# Fitting a minibinder to a glycerol-3-phosphate responsive antiterminator

A protein surface that mixes oily, polar and charged groups poses a chemical problem: a binder must displace water from it while compensating any polar groups it buries. Here that surface belongs to a glycerol-3-phosphate responsive antiterminator from Eubacteriaceae, and the binder has 63 residues, forming two helices joined by a loop.

Target sequence: MENIRNVLRDYPVIPACRTREQFANALDSEAKVIFVLEANIVDYKEKIQAVQDRGKYAFIHFDLISGMAQDDAALEYLKETADPTGIITTRKNLIAKARKLGMNTIQRMFLIDTTSIASAINMARQTRPDAMEIMPGIAPKVIRAIKNRVDIPIITGGLITESAEIDMAIRAGAVGVSLSKQRLWNYRYQKDE

Starting binder: SKKEELKKLIKELAKQFKQAQKDQDEFLANGGSENSKEYQKMNDRIYDLFDRYEDAVLEYLEQ

This is the structural model for those sequences.
């Protein structure tokens, strides 16, 4: 993946998959980037390969792979055995390790109130991921506040049930929107006048 | 009512989630390691609370 910002500019909607049905439907969707949010040590390789065989970019949530340790050695093993496009993690040490391994990195952050915005900015500056995923679905004002302070692509996720919420996030400056509502996965954002 | 029950649940889950994040931040500030089993356990709780919070909000919006 050369540039996550350019890929998401073309198609900003990101299926976030937890269930087997969601995963199957994401593979058949128009989306370019897939978030794999549920996997285990038995099936993670096959899930990553299925996404990438479709010409799509697989980002797996490393912290949520059941049966896999959450340390540097396990991350090296993931890279060696499956070579996903990138990882999603909340853990800054794993961002640093993934970058050294040449993987794309998405730093996931939970932002429930405005007192956490400074922490998000500091985290982004420390770890310098390829993108930040800010959860849960955040107000456009918060997206703009973060965008004005860091030059790292923002993905917003969670609590998105309507296409208008996708539009509002992107207009506020998000490069992508991750969501689990399957009926929205083929929605095409239109940049209007 | 179901809607009032969900509203109360959402508020309680948000409170527990904020406390769980604060506990994790304090663990790191006190010299704790992100590579420890203790950190992983805190992370697992944070993810569980977030999933339950999100489900409750989505159900509330459907009432």
């Amino acid at each position: 993946m050369e540039n996550i910002r350019n890929v998401l500019r073309d198609y900003p909607v990101i299926p976030a998959c937890r269930t087997r049905e969601q995963f199957a439907n994401a593979l058949d969707s128009e989306a370019k980037v897939i978030f794999v949010l549920e996997a285990n040590i038995v099936d993670y390789k096959e899930k990553i390969q299925a996404v990438q065989d479709r010409g799509k970019y697989a980002f797996i949530h490393f912290d949520l792979i059941s049966g896999m340790a959450q340390d540097d050695a396990a991350l090296e093993y993931l890279k060696e055995t499956a070579d996903p496009t990138g990882i999603i993690t909340t853990r800054k040490n794993l961002i640093a390790k993934a970058r050294k391994l040449g993987m794309n990195t998405i730093q996931r952050m939970f932002l429930i109130d405005t007192t956490s915005i400074a922490s998000a900015i500091n985290m982004a500056r420390q770890t310098r991921p390829d993108a930040m995923e800010i959860m849960p679905g955040i107000a456009p004002k918060v997206i703009r506040a973060i965008k004005n302070r860091v030059d790292i692509p923002i993905i917003t996720g969670g609590l998105i049930t309507e296409s208008a919420e996708i539009d509002m996030a992107i207009r506020a400056g998000a490069v992508g929107v991750s969501l689990s509502k399957q009926r929205l996965w083929n929605y095409r954002y239109q940049k209007d006048e | 009512s179901k809607k009032e029950e969900l509203k109360k649940l959402i508020k309680e889950l948000a409170k527990q989630f904020k406390q769980a994040q604060k506990d994790q931040d304090e663990f790191l500030a006190n010299g704790g390691s992100e590579n420890s089993k203790e950190y992983q356990k805190m992370n697992d709780r944070i993810y569980d609370l977030f999933d339950r919070y999100e489900d409750a909000v989505l159900e509330y919006l459907e009432q």

All structures are computer models, and all binding effects are predicted from them rather than measured. Mutations are always in the binder, and each mutant is compared with the parent, the best design so far.

## Helix 2 and its neighbours

Q: Could E54I give the binder a tighter hold on the target?

A: No, the predicted hold is looser. A negative side chain on helix 2 becomes a branched hydrocarbon. Neither the starting binder nor this mutant can be placed reliably on the target, so contacts cannot explain the loss.

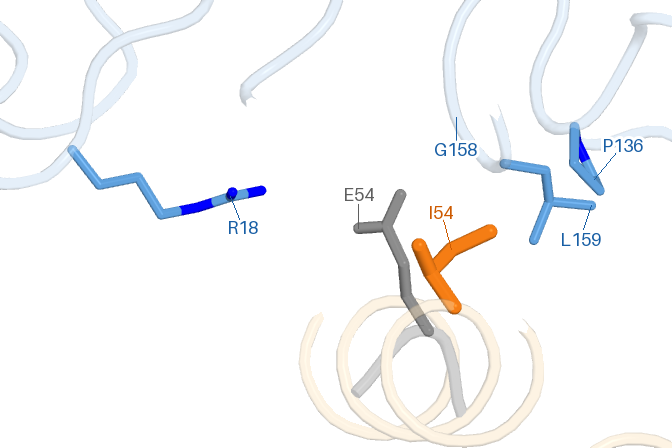
E54I near target Arg18, Pro136 and Leu159, with the old side chain gray, the new one orange and target residues blue. Only one of the repeated predictions is pictured each time, with dashes for its possible hydrogen bonds; the text counts only contacts that most of the models share.

Q: Should we expect L28E/N43D/D44Y/F50P to boost binding?

A: No, expect a decline. Helix 1 trades a leucine for a charge, while helix 2 takes on aspartate, tyrosine and proline. Proline may disrupt the helix, but the binding geometry is uncertain and no mutation is isolated.

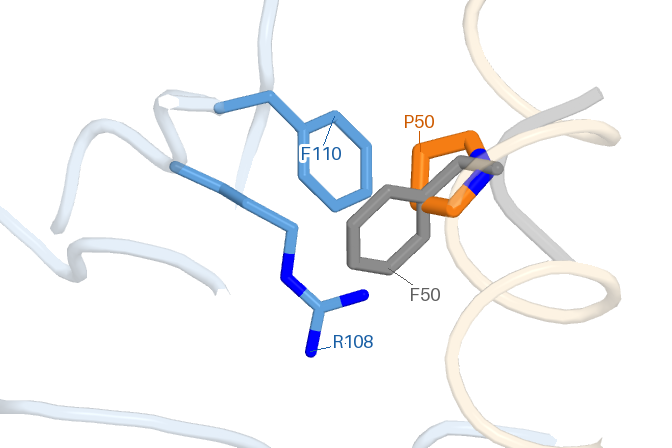
F50P near target Arg108 and Phe110, with the parent laid onto the mutant's pose.

Q: Is K18R/E34R/I46L/D51A likely to make the binder stickier?

A: No, it is predicted to be less sticky. Each helix receives a conservative swap, a loop charge reverses, and helix 2 loses an acid. Without a dependable complex, the cause stays open.

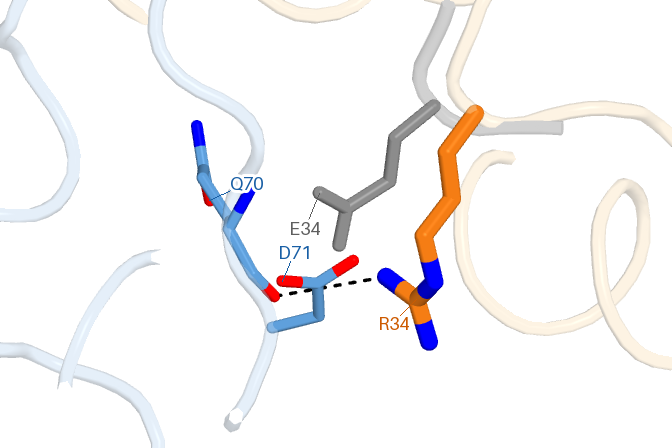
E34R near target Gln70 and Asp71, with the parent laid onto the mutant's pose.

Q: How would binding shift if the binder took on F50L?

A: It would weaken, according to the prediction. Leucine keeps this helix 2 position hydrophobic, so the ring's size or flatness may matter, although no trustworthy contacts support that inference.

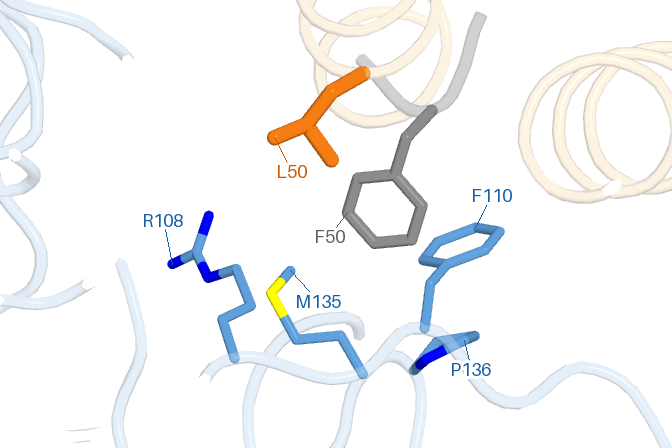
F50L with target Arg108, Phe110, Met135 and Pro136.

Q: What's the binding verdict on F17D/N43Q/I46V/Y47T?

A: Unfavorable: predicted binding is weaker. Each helix loses an aromatic ring, while binder position 43 lengthens and 46 shrinks. Lost hydrophobic surface is a plausible cause, but the binder's placement is unresolved.

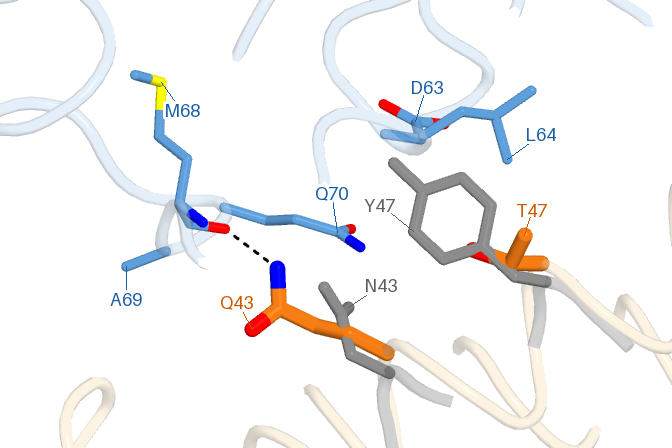
Y47T and N43Q near target Asp63, Leu64 and Gln70, with the parent superimposed on the new pose.

Q: What's D51P likely to do to binding?

A: Little or nothing is predicted, and the parent stays. Proline usually strains a helix, but with neither design reliably docked, this tie says little about what helix 2 tolerates.

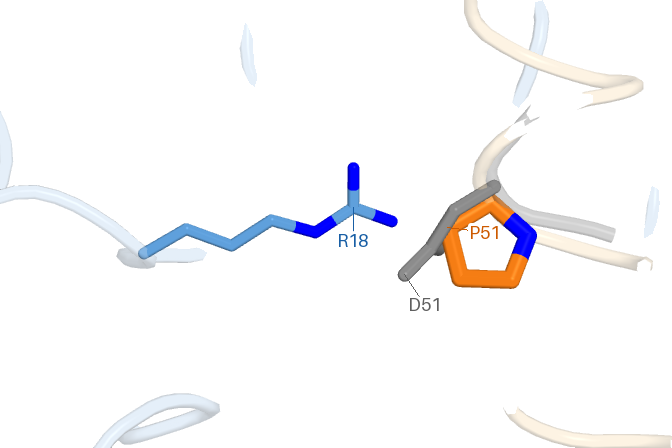
D51P with target Arg18.

## Helix 1 and the connecting loop

Q: Could Q21A tighten the binder's hold?

A: No, the computed hold is looser. A polar amide side chain on helix 1 shrinks to a methyl group. The models are too uncertain to identify a lost partner.

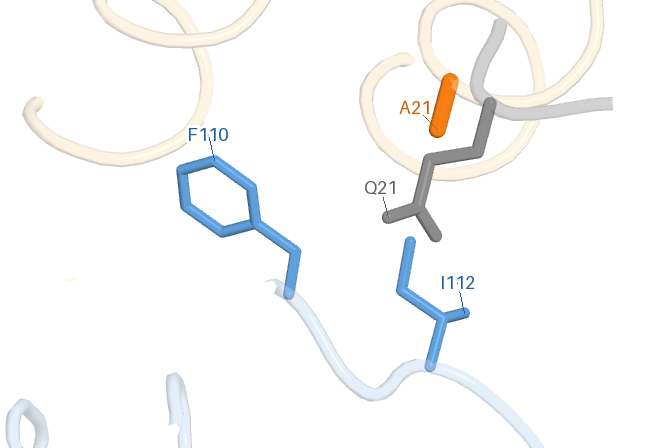
Q21A with target Phe110 and Ile112.

Q: Should we expect a boost from E34M/D44K/E54M?

A: No, a decline is expected. Three acids in the loop and helix 2 give way to two methionines and a lysine. Net charge shifts considerably, but no reliable contact connects that to the result.

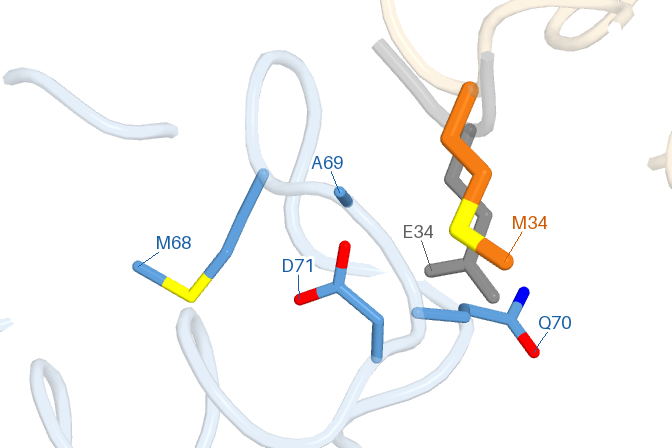
E34M near target Met68, Gln70 and Asp71, with the parent superimposed on the new pose.

Q: Is E34R alone likely to make the binder stickier?

A: No, it is modelled as less sticky. This isolates the loop's charge reversal and suggests that glutamate suits the position better than arginine, though the unsettled docking cannot show why.

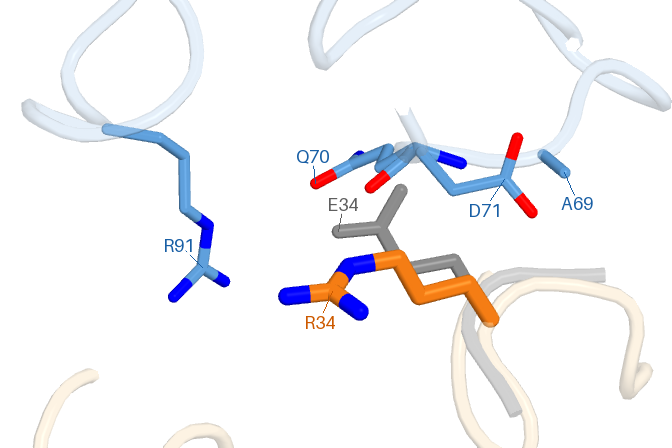
E34R near target Gln70, Asp71 and Arg91, with the parent laid onto the mutant's pose.

## The two ends of helix 2

Q: How would binding shift with N43Q?

A: It is predicted to stay about the same. The helix 2 side chain keeps its amide and grows by one carbon, and placement remains uncertain. The starting binder is still the parent.

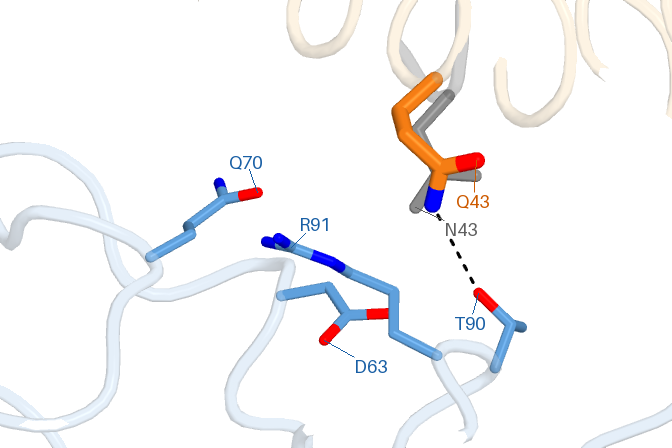
N43Q with target Asp63, Gln70, Thr90 and Arg91.

Q: What's the binding verdict on L61R?

A: Favorable: predicted binding is far stronger, and this mutant becomes the parent. With leucine near the end of helix 2, the binder has no well-defined placement. With arginine it does, and binder Arg61 forms a salt bridge with target Glu165 and hydrogen bonds to target Thr161 and the backbone of target Leu159.

Arginine's long side chain ends in a positive group able to donate several hydrogen bonds, whereas leucine's donates none. It plausibly anchors the helix by satisfying this cluster of acceptors.

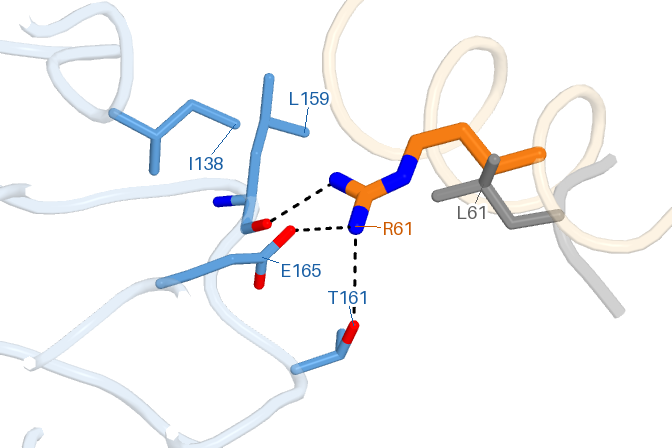
L61R with target Ile138, Leu159, Thr161 and Glu165.

Q: What's F17H/Y39T/R52Q likely to do to binding?

A: Enhance it, by the prediction, so all three mutations carry forward. On helix 1, His17 rests against target Phe110 and Ile112, as phenylalanine does. On helix 2, Thr39 only grazes target Arg91, which tyrosine lies against, and position 52 has no lasting contact either way.

Elsewhere, binder Lys18 gains a hydrogen bond to target Thr115, binder Gln40 gains one to the backbone of target Gln70, and binder Asn35 meets target Asp71. Binder Glu34, Asn35 and Tyr47 lose hydrogen bonds to the target's Asn93 backbone, Arg91 and Thr90, respectively. These mixed changes single out no mutation as the cause.

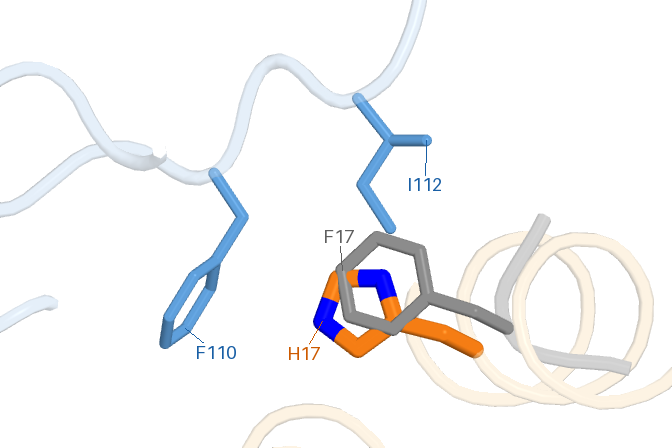
F17H with target Phe110 and Ile112.

Q: Could T39Y/Q40R/N43Q/R61L give a tighter hold?

A: No, the predicted hold is far looser, and the binder no longer docks reliably. In the parent, Gln40 engages target Gln70, binder Asn43 hydrogen-bonds to target Asp63, Gln70 and Thr90, and binder Arg61 holds its polar cluster. Losing Arg61 is the leading suspect, given L61R alone, but the other helix 2 mutations may contribute.

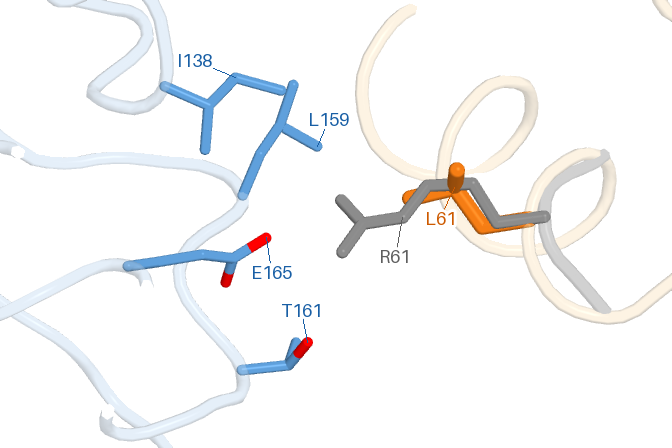
R61L near target Leu159, Thr161 and Glu165, with the mutant laid onto the parent's pose.

Q: Should we expect H17F/D44G/R61L to boost binding?

A: No, expect a steep decline. Binder Phe17 keeps contact with target Phe110 and Ile112, but binder Gly44 loses aspartate's hydrogen bond to target Gln70, and binder Leu61 retains none of arginine's partners. Binder Lys18, Gln40 and Asn43 also lose hydrogen bonds, although Tyr47 regains its bond to target Thr90. Suspicion again falls on R61L, while flexible glycine may also loosen helix 2.

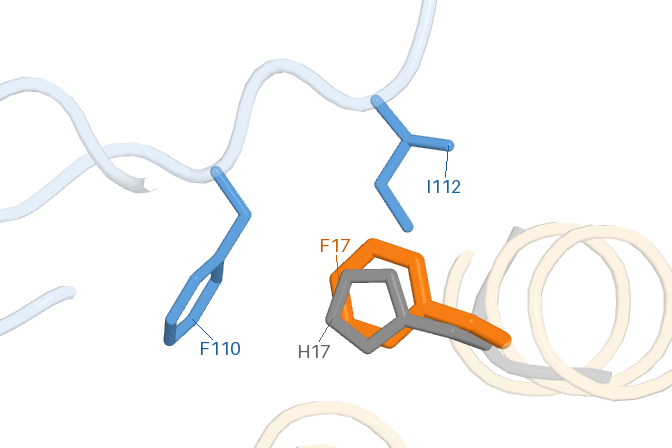
H17F with target Phe110 and Ile112.

## The middle of helix 2 and its flanks

Q: Is E34R/F50Y/D51L likely to make the binder stickier?

A: No, it is predicted to be far less sticky. Binder Glu34 hydrogen-bonds through its backbone to target Arg91, whereas Arg34 brings a like charge close to that residue. Binder Tyr50 keeps target Phe110 and Met135 but loses Ile112 and Pro136, perhaps because its hydroxyl suits this oily patch poorly. Binder Leu51 touches target Arg18 but cannot replace aspartate's salt bridge.

Binder Gln24 gains a hydrogen bond to target Arg91, while binder Gln40 and Asn43 lose bonds to target Gln70 and Asp63, respectively. Any of the three mutations could contribute.

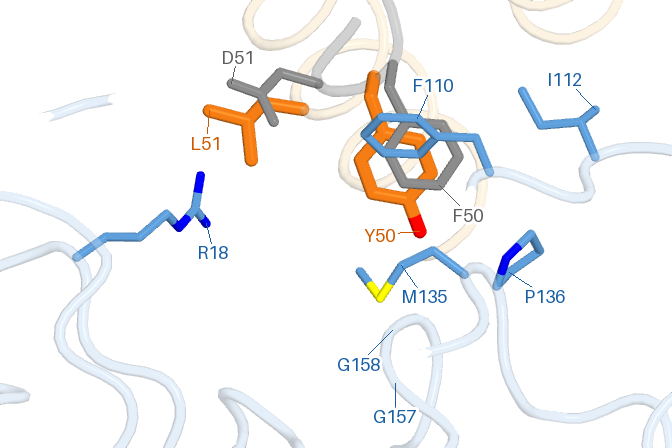
F50Y and D51L with target Arg18, Phe110, Ile112, Met135 and Pro136.

Q: How would binding shift with T39Y/Q40S/D44L/Y47F?

A: It is predicted to strengthen, making this mutant the parent. The restored Tyr39 lies against target Arg91, and binder Ser40 hydrogen-bonds to target Gln70 and Arg91, replacing glutamine's bond to the Gln70 backbone. Binder Leu44 gives up aspartate's bond to target Gln70 and only brushes target Asp63 and Leu64.

Binder Phe47 loses tyrosine's hydrogen bonds to target His61 and Asp63, yet still nestles against both, along with target Leu64, Thr90 and Phe110. Binder Glu34 and Glu54 gain bonds to the target backbone, while binder Lys18 and Asn43 lose hydrogen bonds. The ring at position 47 may matter more than its hydroxyl, but the gain belongs to the whole set.

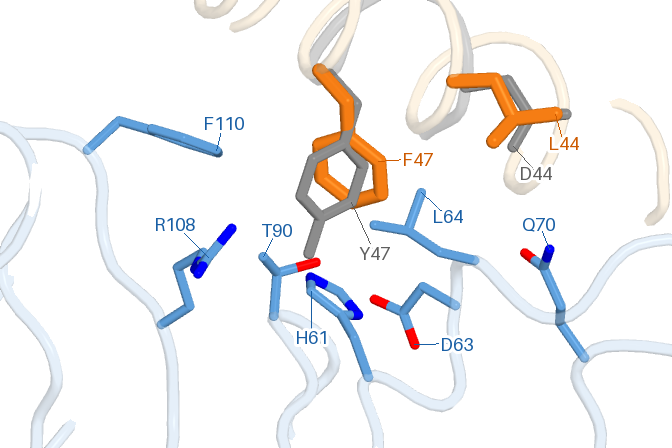
Y47F and D44L with target His61, Asp63, Leu64, Gln70, Thr90 and Phe110.

Q: What's the binding verdict on K18E/D51M/L58V?

A: Unfavorable: computed binding is much weaker. On helix 1, Lys18's salt bridge with target Asp113 becomes a close pairing of negative charges. Binder Met51 touches target Arg18 without aspartate's salt bridge, and the shorter Val58 contacts target Thr161 instead of Leu159.

Binder Ser40 and Arg61 lose hydrogen bonds to target Gln70 and Thr161, respectively. A new salt bridge from binder Glu62 to target Lys181, and contact between binder Asn43 and target Arg91, apparently fail to compensate. Poorer charge matching is a reasonable explanation, though the mutations are not tested separately.

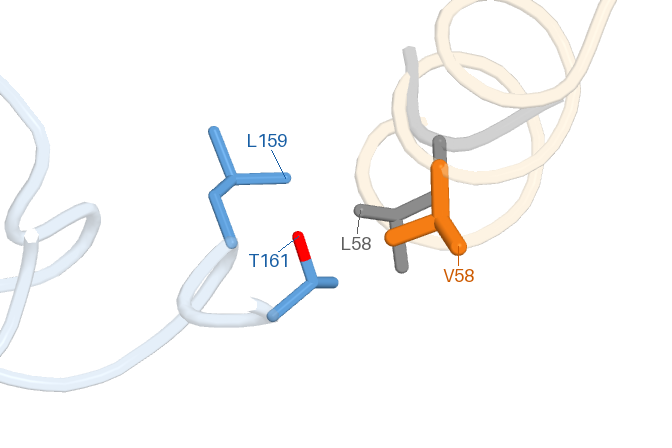
L58V with target Leu159 and Thr161.

## The whole interface

The best design carries F17H/Q40S/D44L/Y47F/R52Q/L61R, with position 39 back to its original tyrosine. Its interface is confidently modelled, and its predicted binding is far stronger than the starting binder's.

Final binder: SKKEELKKLIKELAKQHKQAQKDQDEFLANGGSENSKEYSKMNLRIFDLFDQYEDAVLEYREQ

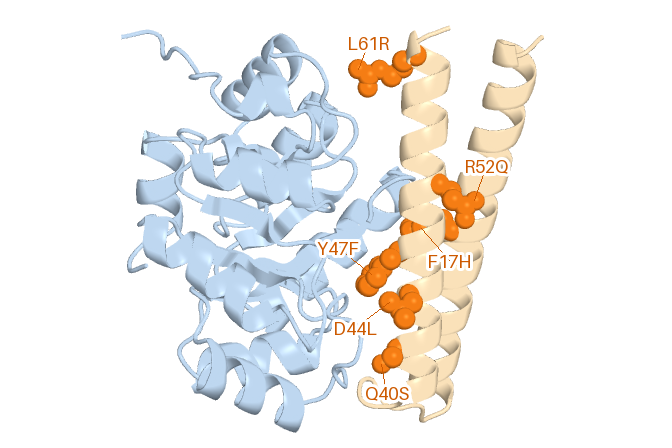
The final complex, with the target pale blue, the binder pale orange and side chains that differ from the start as orange spheres.

The predictions most clearly favor arginine at binder position 61, facing the target's Glu165, Thr161 and Leu159 backbone. It is the only improvement traced to a single mutation.

They also favor a hydrophobic face on helix 2, with Phe47 and Phe50 around target Phe110, and binder Val57 and Leu58 against target Leu159. Binder His17 adds a ring beside target Phe110 and Ile112. Around this face, mutants with several changes suggest complementary charges: binder Lys18 for target Asp113, and binder Asp51 for target Arg18. Binder Glu34, Ser40, Asn43 and Glu54 supply hydrogen bonds.

The predictions argue against leucine at binder positions 50 or 61, arginine at 34, isoleucine at 54 and alanine at 21, and against combinations that break the salt bridges or put like charges beside target Arg91 or Asp113.